Scientist: The target is a copper chaperone from Phnomibacter, possibly just one domain of it: MKVLYSFLVLLLMTTAAQAQQPKQQRAEIKVPQATCEPCKQIIEQMAPKYVDGLIKINVIFKRGVVQVTWYPDRTNLEEIKTAIANAGFDADDVTANPDTYKKLPACCKKPEATPSPK

The starting antibody Fv, with each chain numbered sequentially, is: VH: EVQLVESGGGLVQPGGSLRLSCAASGFKNKVYEMSWVRQAPGKGLEWVATIYTGGGDTYYLDSVKGRFTISRDSSKNTLYLQMNSLRAEDTAVYYCAPLGFSPELYWGQGTLVTVSS VL: DIQMTQSPSSLSASVGDRVTITCKASQNIRHKLAWYQQKPGKAPKTLIYLAELLQTGVPSRFSGSGSGTDFTLTISSLQPEDFATYFCLQYRDSPYTFGQGTKVEIK

Structure prediction before any mutation:
Amino acid sequence: MKVLYSFLVLLLMTTAAQAQQPKQQRAEIKVPQATCEPCKQIIEQMAPKYVDGLIKINVIFKRGVVQVTWYPDRTNLEEIKTAIANAGFDADDVTANPDTYKKLPACCKKPEATPSPK
Amino acid sequence: EVQLVESGGGLVQPGGSLRLSCAASGFKNKVYEMSWVRQAPGKGLEWVATIYTGGGDTYYLDSVKGRFTISRDSSKNTLYLQMNSLRAEDTAVYYCAPLGFSPELYWGQGTLVTVSS
Amino acid sequence: DIQMTQSPSSLSASVGDRVTITCKASQNIRHKLAWYQQKPGKAPKTLIYLAELLQTGVPSRFSGSGSGTDFTLTISSLQPEDFATYFCLQYRDSPYTFGQGTKVEIK
């Protein structure tokens, strides 16, 4: 009786520990400013600094998108978009931090209005 | 402009309940998390609870866990703190604020909760 | 729980001085640190988030630095409106914890 109960308690404790393995989620975020190689380098270097649990970040500047993979128990898509915004880039519906935006290379900034038939 | 307005504070006896509200307006971006922070008279700041908007995950200070419930109504852009089983040590000004993930980090003016016989 | 220790607890300074306040975390919090200013009878005001990013509308004389466990708030040229109490907050791990505060007084 006692020995069987002790083995059952030990077995339950070991299975509970194994059930804590991390899961992964993926998404693609629209980042229209990400149009050149310098933008890719800035996003991939800066965004992981501002969010925990990001596994993978890959900017596809030909399409203006950022592919992300993360641990959902450590972060979420809104935090990741916000991290890209803190690097100076609009990320889906999240607006870029204006101070970091000013520091971006010209190819990473939004087009300015041209001085034409104004 | 961003505005946060807390309400629902007041005088309550130990063991009583109050529900705090925080009406939010003027954010240009979706708010990523909202928190309640309290300050007892003459004391420092103490974090109470946080709710994340993306998944609805909630986190609590240990001493309020099981007694307080943070929630939000996204259709009304309103944050709530349901406070049950109130104790004298819960006496404080309660603030709502986003804490530090994006540049729209404004605080409300606070609402006073007094728990006293 | 992660403890936050601010230094100094108080300081006296003159207008125009460079003021430095530090926070030390008991565990690695990466960049998940914010700085707040509070004047008597007022709500806190956010200065810095993610250790180094300026909140909207905060003057550029305020700056934050550090990562991991050691963090610094700097006021490059103290102004009369900067006499207040300053708090740091770690928000890496629940429970989120504030430092005890640093009171900056006029000399």

Colleague: Every structure and binding outcome here is computed, and none is measured.

Scientist: What does the first trial, heavy G54S+D57S, do?

Colleague: It is predicted to bind better and becomes the baseline. In CDR-H2, Gly54 grazes target Glu78, whereas Ser54 grazes target Asn76. Position 57 has no lasting contact either way. Removing an aspartate might suit this acidic region, but the contacts don't explain the gain or separate the mutations.

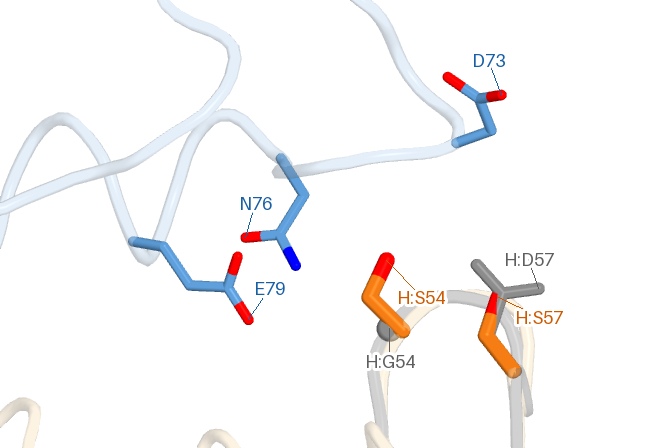
Heavy G54S+D57S near target Asp73, Asn76 and Glu79, with the old binder laid onto the new pose, old side chains gray, new ones orange and target residues blue. The close-ups each come from a single predicted structure, whose polar contacts are dashed; the text counts only contacts that most of the models share.

Scientist: How about heavy S57Y + light L50I?

Colleague: That is expected to be a much weaker binder, so the baseline stays. Heavy Ser57 has no regular partner, while light Leu50, in CDR-L2, rests against Tyr50 on a target helix. The variant has no reliable pose, and either mutation could be responsible.

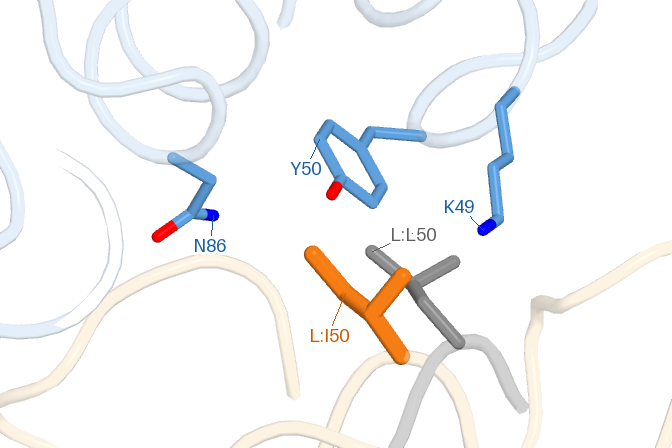
Light L50I with target Lys49, Tyr50 and Asn86.

Scientist: And heavy F101L + light L50V?

Colleague: The pair is computed to be unfavorable and is dropped. In CDR-H3, Phe101 only brushes target Glu79, Thr82 and Asn86; Leu101 packs against Glu79 and makes a backbone hydrogen bond to Thr82. Heavy Tyr32 also picks up target Val94, and light Val50 still meets target Tyr50. These contacts don't account for the loss, though the shorter valine may fit the ring less well.

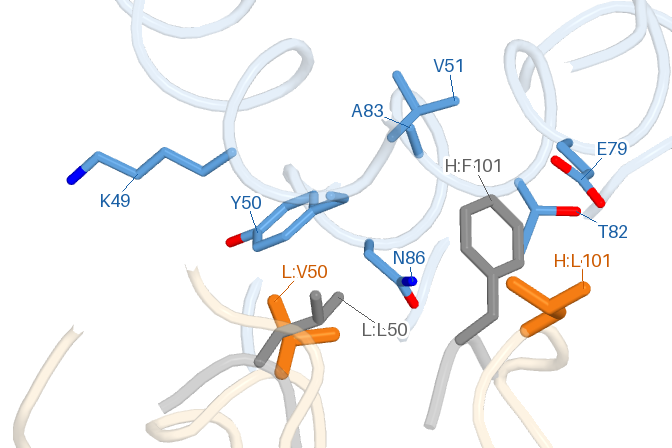
Heavy F101L + light L50V among target Lys49, Tyr50, Val51, Glu79, Thr82, Ala83 and Asn86.

Scientist: What happens with light L50I alone?

Colleague: It is predicted to bind far worse, and we keep leucine. Leu50's packing against target Tyr50 gives way to an uncertain pose, so this mutation is damaging even without heavy S57Y. Isoleucine is the same size as leucine but branches nearer the backbone, which suggests that shape matters here.

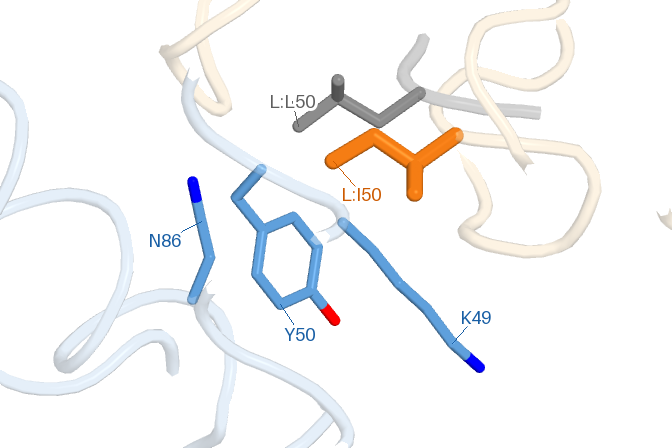
Light L50I beside target Lys49, Tyr50 and Asn86.

Scientist: Nearby in CDR-L2, what about light L53V?

Colleague: A much weaker binder is expected, leaving the baseline unchanged. Leu53 lies against both Tyr50 and Asn86 of the target, and with valine the complex cannot be modelled confidently. A shorter side chain plausibly fails to span those two helical residues.

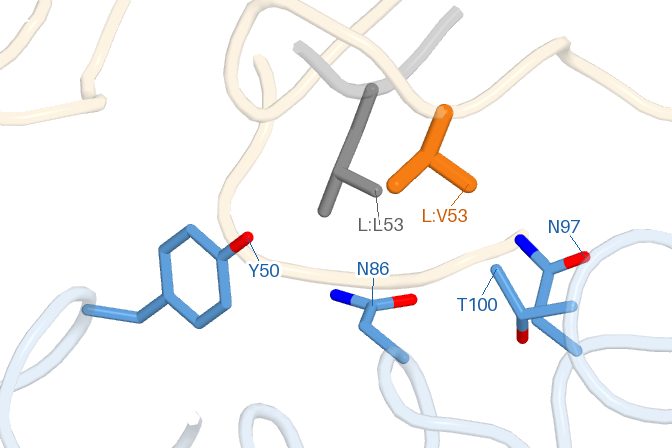
Light L53V with target Tyr50, Asn86, Asn97 and Thr100.

Scientist: What does light K32R give?

Colleague: It is computed to be favorable and joins the baseline. Lys32, in CDR-L1, just skims target Tyr50. Arg32 skims that residue plus Val51, Asp52 and Glu79, and heavy Pro103 now packs against target Asn97. Arginine's longer reach and broad charged tip may suit the two acids, although those contacts are faint.

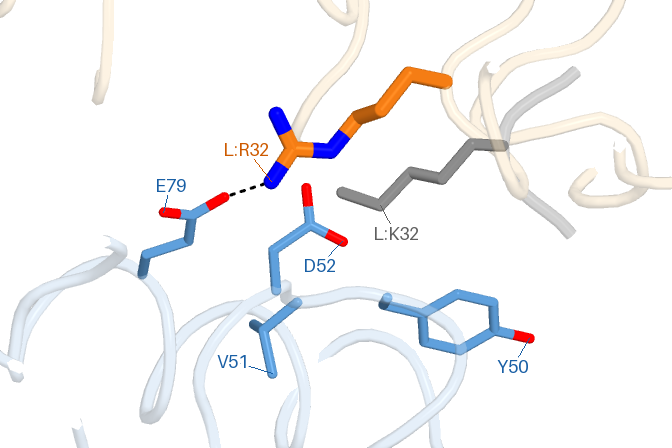
Light K32R near target Tyr50, Val51, Asp52 and Glu79.

Scientist: And light L50A?

Colleague: Binding is predicted to be far worse, so Leu50 remains. No dependable pose emerges. Alanine's methyl group probably cannot cover target Tyr50 as leucine does. Together with the isoleucine result, that points to a need for both bulk and the right shape.

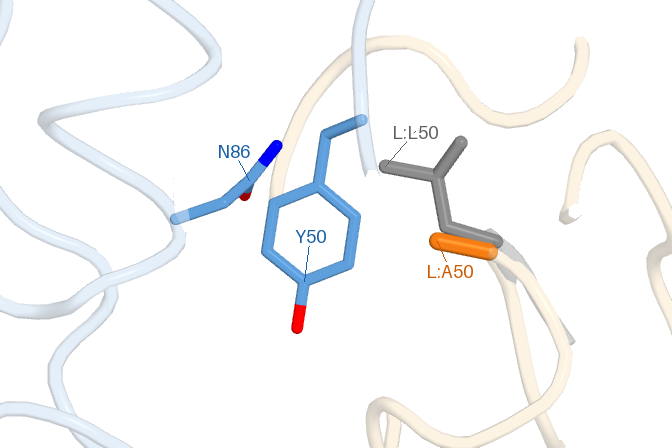
Light L50A near target Tyr50 and Asn86, with the variant laid onto the earlier design's pose.

Scientist: How does heavy F101L + light H31Y fare?

Colleague: It is expected to be a stronger binder, and both mutations carry forward. Heavy Leu101 keeps the backbone hydrogen bond that Phe101 makes to target Asn86 in the baseline, and adds packing against Glu79. Light Tyr31, in CDR-L1, lies on target Lys49 as histidine does, perhaps offering the lysine more aromatic surface. Heavy Asn29 loses one hydrogen bond to target Thr95. Neither mutation can take sole credit, but the result casts suspicion on light L50V in the earlier pairing.

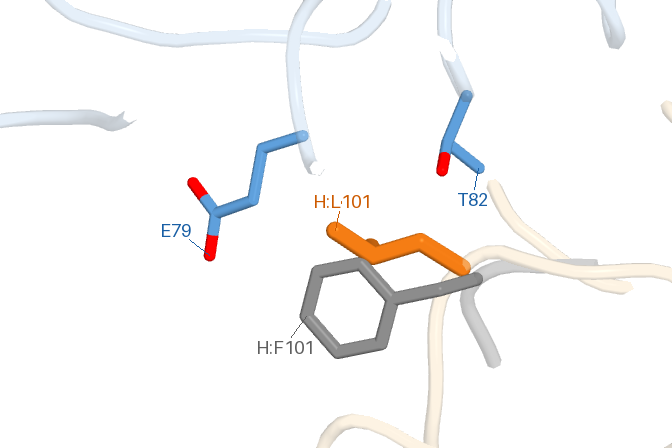
Heavy F101L beside target Glu79 and Thr82.

Scientist: What about heavy N29F+S102Q?

Colleague: That trial is computed to be unfavorable and isn't kept. Asn29, in CDR-H1, hydrogen-bonds to the backbone of target Thr95; phenylalanine's side chain cannot, and it finds no stable partner. In CDR-H3, Gln102 packs against target Thr82, which Ser102 hardly reaches.

Elsewhere, heavy Lys28 and light Arg32 gain salt bridges to target Asp93 and Asp52 respectively, and heavy Val31 meets target Glu78. However, heavy Tyr32 lets go of Glu78, and heavy Pro103 leaves target Asn97. The losses seem to outweigh the gains, though the blame can't be assigned to one mutation.

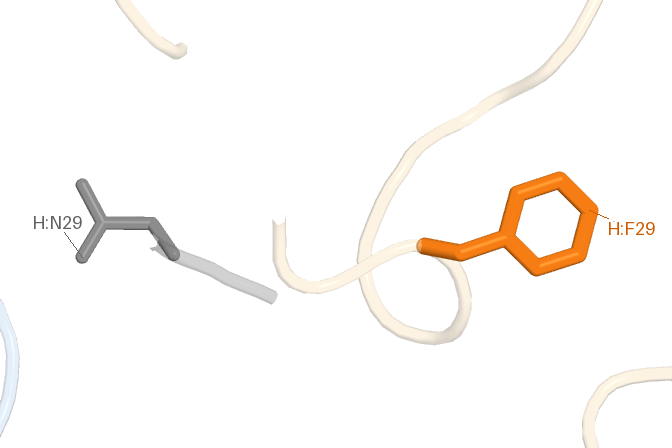
Heavy N29F, with the old binder laid onto the new pose and no target residue close enough to draw.

Scientist: What is the result of light L53M?

Colleague: It is predicted to bind worse, so leucine stays. Methionine still packs against target Tyr50 and Asn86. Heavy Lys30 gains packing on target Glu78 and light Arg32 bridges to target Glu79, while heavy Tyr32 loses a hydrogen bond to Glu78. That gives no clear cause, but flexible methionine may fill the space less snugly than leucine.

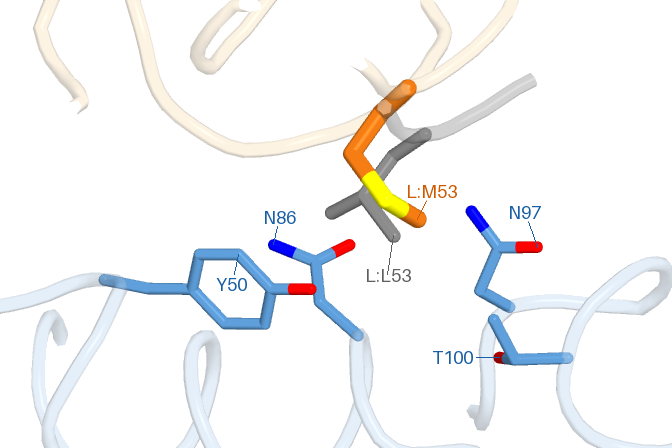
Light L53M with target Tyr50, Asn86, Asn97 and Thr100.

Scientist: And light L54M+R92Y?

Colleague: Predicted binding is about the same, and the baseline holds. In CDR-L2, Met54 sits against target Asp99 just as Leu54 does. In CDR-L3, Tyr92 gives up arginine's salt bridge to target Asp52 and only grazes it. Heavy Lys30 again gains target Glu78, while heavy Tyr32 loses a hydrogen bond there. The Arg92 bridge appears dispensable, at least in this combination.

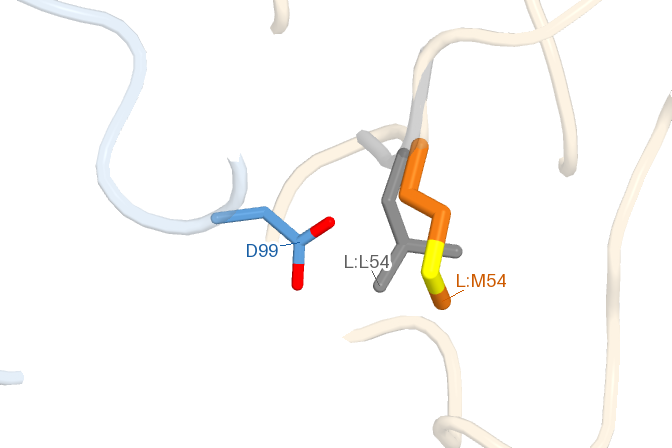
Light L54M next to target Asp99.

Scientist: What does light R30V do?

Colleague: This variant is expected to be a much weaker binder and is set aside. Arg30, in CDR-L1, holds a target loop through a salt bridge to Asp52 and a hydrogen bond to the Val51 backbone. Short, nonpolar valine can make neither and has no persistent contact. Heavy Pro103 also leaves target Asn97, and a new bridge from light Arg32 to target Glu79 apparently cannot compensate.

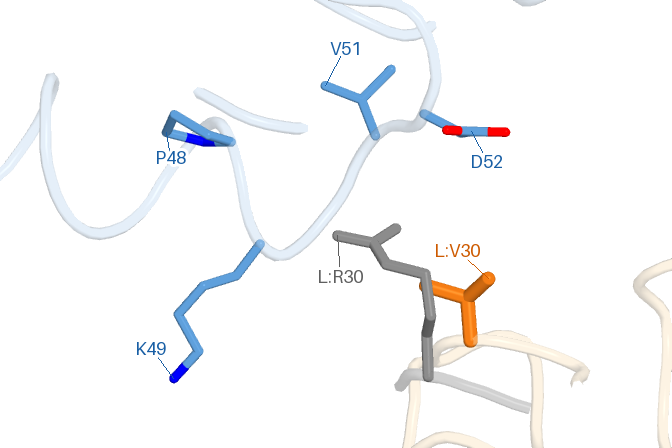
Light R30V near target Pro48, Lys49, Val51 and Asp52.

Scientist: How about heavy Y32L?

Colleague: The mutation is computed to be favorable, giving a new baseline. Tyr32, in CDR-H1, packs against target Glu78 and hydrogen-bonds to its side chain and backbone, as well as to Thr82. Leucine trades those bonds for packing across Glu78, Glu79 and Thr82. Heavy Asn29 regains its hydrogen bond to target Thr95, and light Arg32 forms a salt bridge with target Asp52. The carbon-rich parts of these polar helix residues may give leucine a good seat, letting the rest of the interface settle.

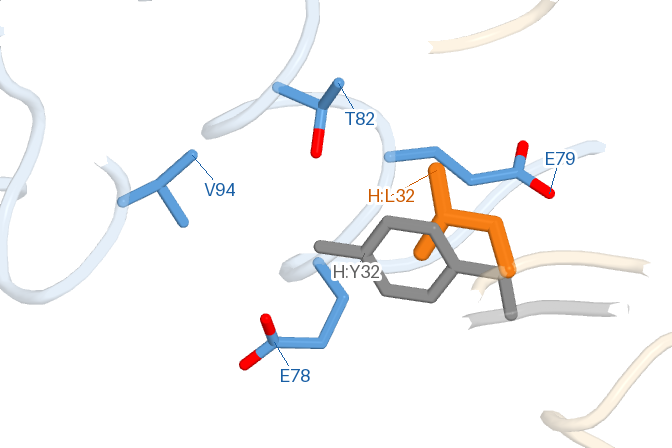
Heavy Y32L with target Glu78, Glu79, Thr82 and Val94.

Scientist: What comes of light R32K+L53G?

Colleague: It is predicted to bind far worse, and neither mutation is retained. In the baseline, Arg32 pairs with target Asp52 and Leu53 covers target Tyr50 and Asn86; the variant has no trustworthy pose. Lysine keeps the charge with less reach, while glycine removes the side chain entirely. Earlier trials favor the baseline residue at each position, so both may contribute.

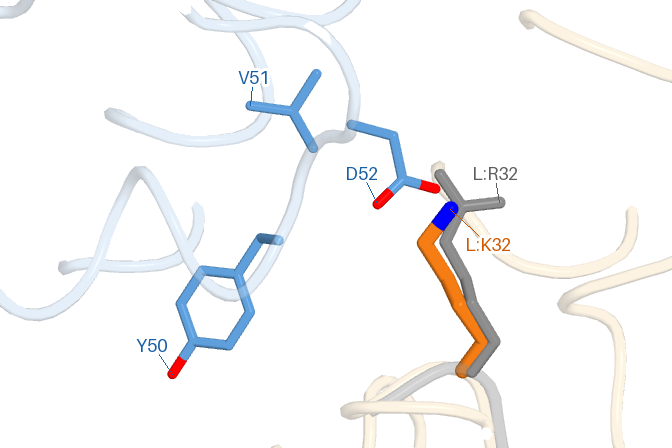
Light R32K near target Tyr50, Val51 and Asp52, with the variant laid onto the earlier design's pose.

Scientist: And heavy N29I + light Y31R?

Colleague: The combination is computed to be strongly unfavorable, so we stay with the baseline. Heavy Asn29 packs against target Val94 and hydrogen-bonds to Thr95 and its backbone, while light Tyr31 rests on target Lys49. The variant's placement is uncertain. Isoleucine lacks the hydrogen-bonding amide, and arginine could bring like charges together at Lys49. Either might explain it.

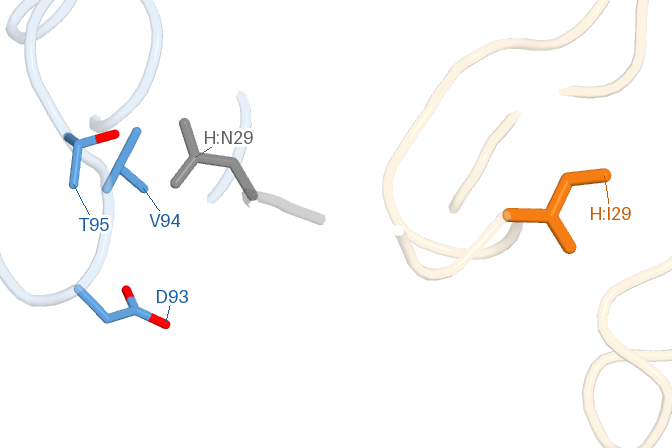
Heavy N29I near target Asp93, Val94 and Thr95, with the variant laid onto the earlier design's pose.

Scientist: What about heavy L101Q + light L53T?

Colleague: We expect a far weaker binder, and the pair is discarded. Heavy Leu101 makes a backbone hydrogen bond to target Asn86, and light Leu53 packs against target Asn86 and Tyr50. With both made polar, no convincing pose is found. Threonine resembles the valine that fares poorly at light 53, making it a likely suspect, but glutamine's effect is unresolved.

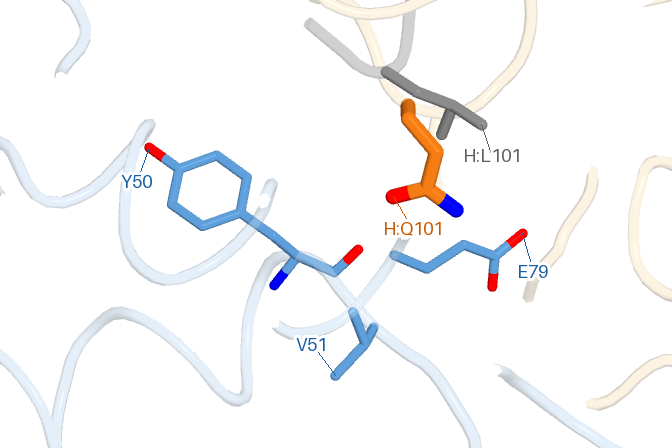
Heavy L101Q with target Tyr50, Val51 and Glu79.

Scientist: And light R30L?

Colleague: It is predicted to bind worse, so arginine stays. In this baseline, Arg30 bridges to target Asp52 and hydrogen-bonds to the Pro48 backbone. Leucine makes no lasting contact, and light Arg32 loses its own bridge to Asp52. As with valine, a nonpolar side chain seems unable to replace arginine's charge and hydrogen bonding.

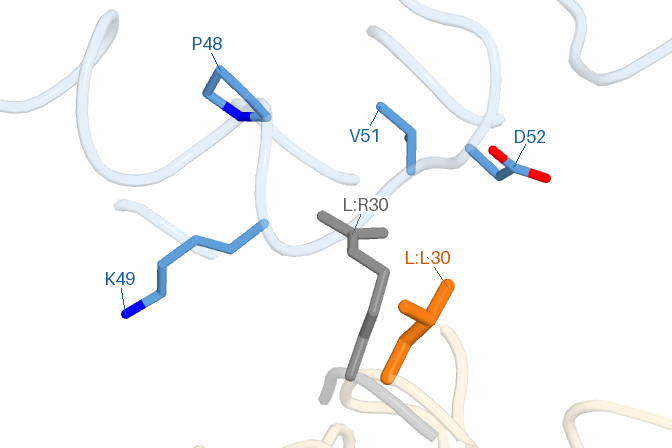
Light R30L near target Pro48, Lys49, Val51 and Asp52.

Scientist: Which design is best overall?

Colleague: The one carrying heavy Y32L+G54S+D57S+F101L and light H31Y+K32R. It has a confidently modelled interface and is predicted to bind far better than the start: VH: EVQLVESGGGLVQPGGSLRLSCAASGFKNKVLEMSWVRQAPGKGLEWVATIYTSGGSTYYLDSVKGRFTISRDSSKNTLYLQMNSLRAEDTAVYYCAPLGLSPELYWGQGTLVTVSS VL: DIQMTQSPSSLSASVGDRVTITCKASQNIRYRLAWYQQKPGKAPKTLIYLAELLQTGVPSRFSGSGSGTDFTLTISSLQPEDFATYFCLQYRDSPYTFGQGTKVEIK

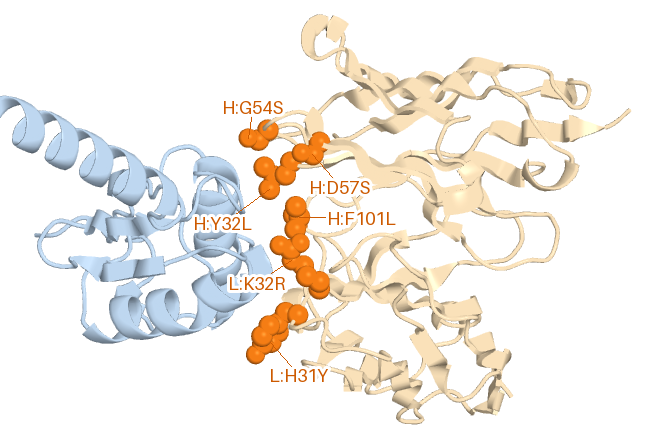
The whole final complex, with the target pale blue, the binder pale orange and side chains that differ from the start as orange spheres.

Scientist: So what does this target want from a binder?

Colleague: The predictions favor leucines at light 50 and 53, both against target Tyr50, with Leu53 also covering target Asn86. They favor arginines at light 30 and 32, facing target Asp52, and a leucine at heavy 32, lying across target Glu78, Glu79 and Thr82.

Heavy Asn29 bonding to target Thr95, heavy Leu101 at target Asn86 and light Tyr31 against target Lys49 also look suitable, though that evidence comes from paired mutations. Light Tyr49 hydrogen-bonds to target Asn86 and Asn97, and light Glu52 engages target Lys49 and Tyr50, but neither is varied here.

The predictions argue against shrinking or reshaping the light 50 and 53 leucines, even with similar hydrophobic residues, and against nonpolar side chains at light 30. More tentatively, they disfavor nonpolar residues at heavy 29 and a positive charge at light 31, opposite target Lys49.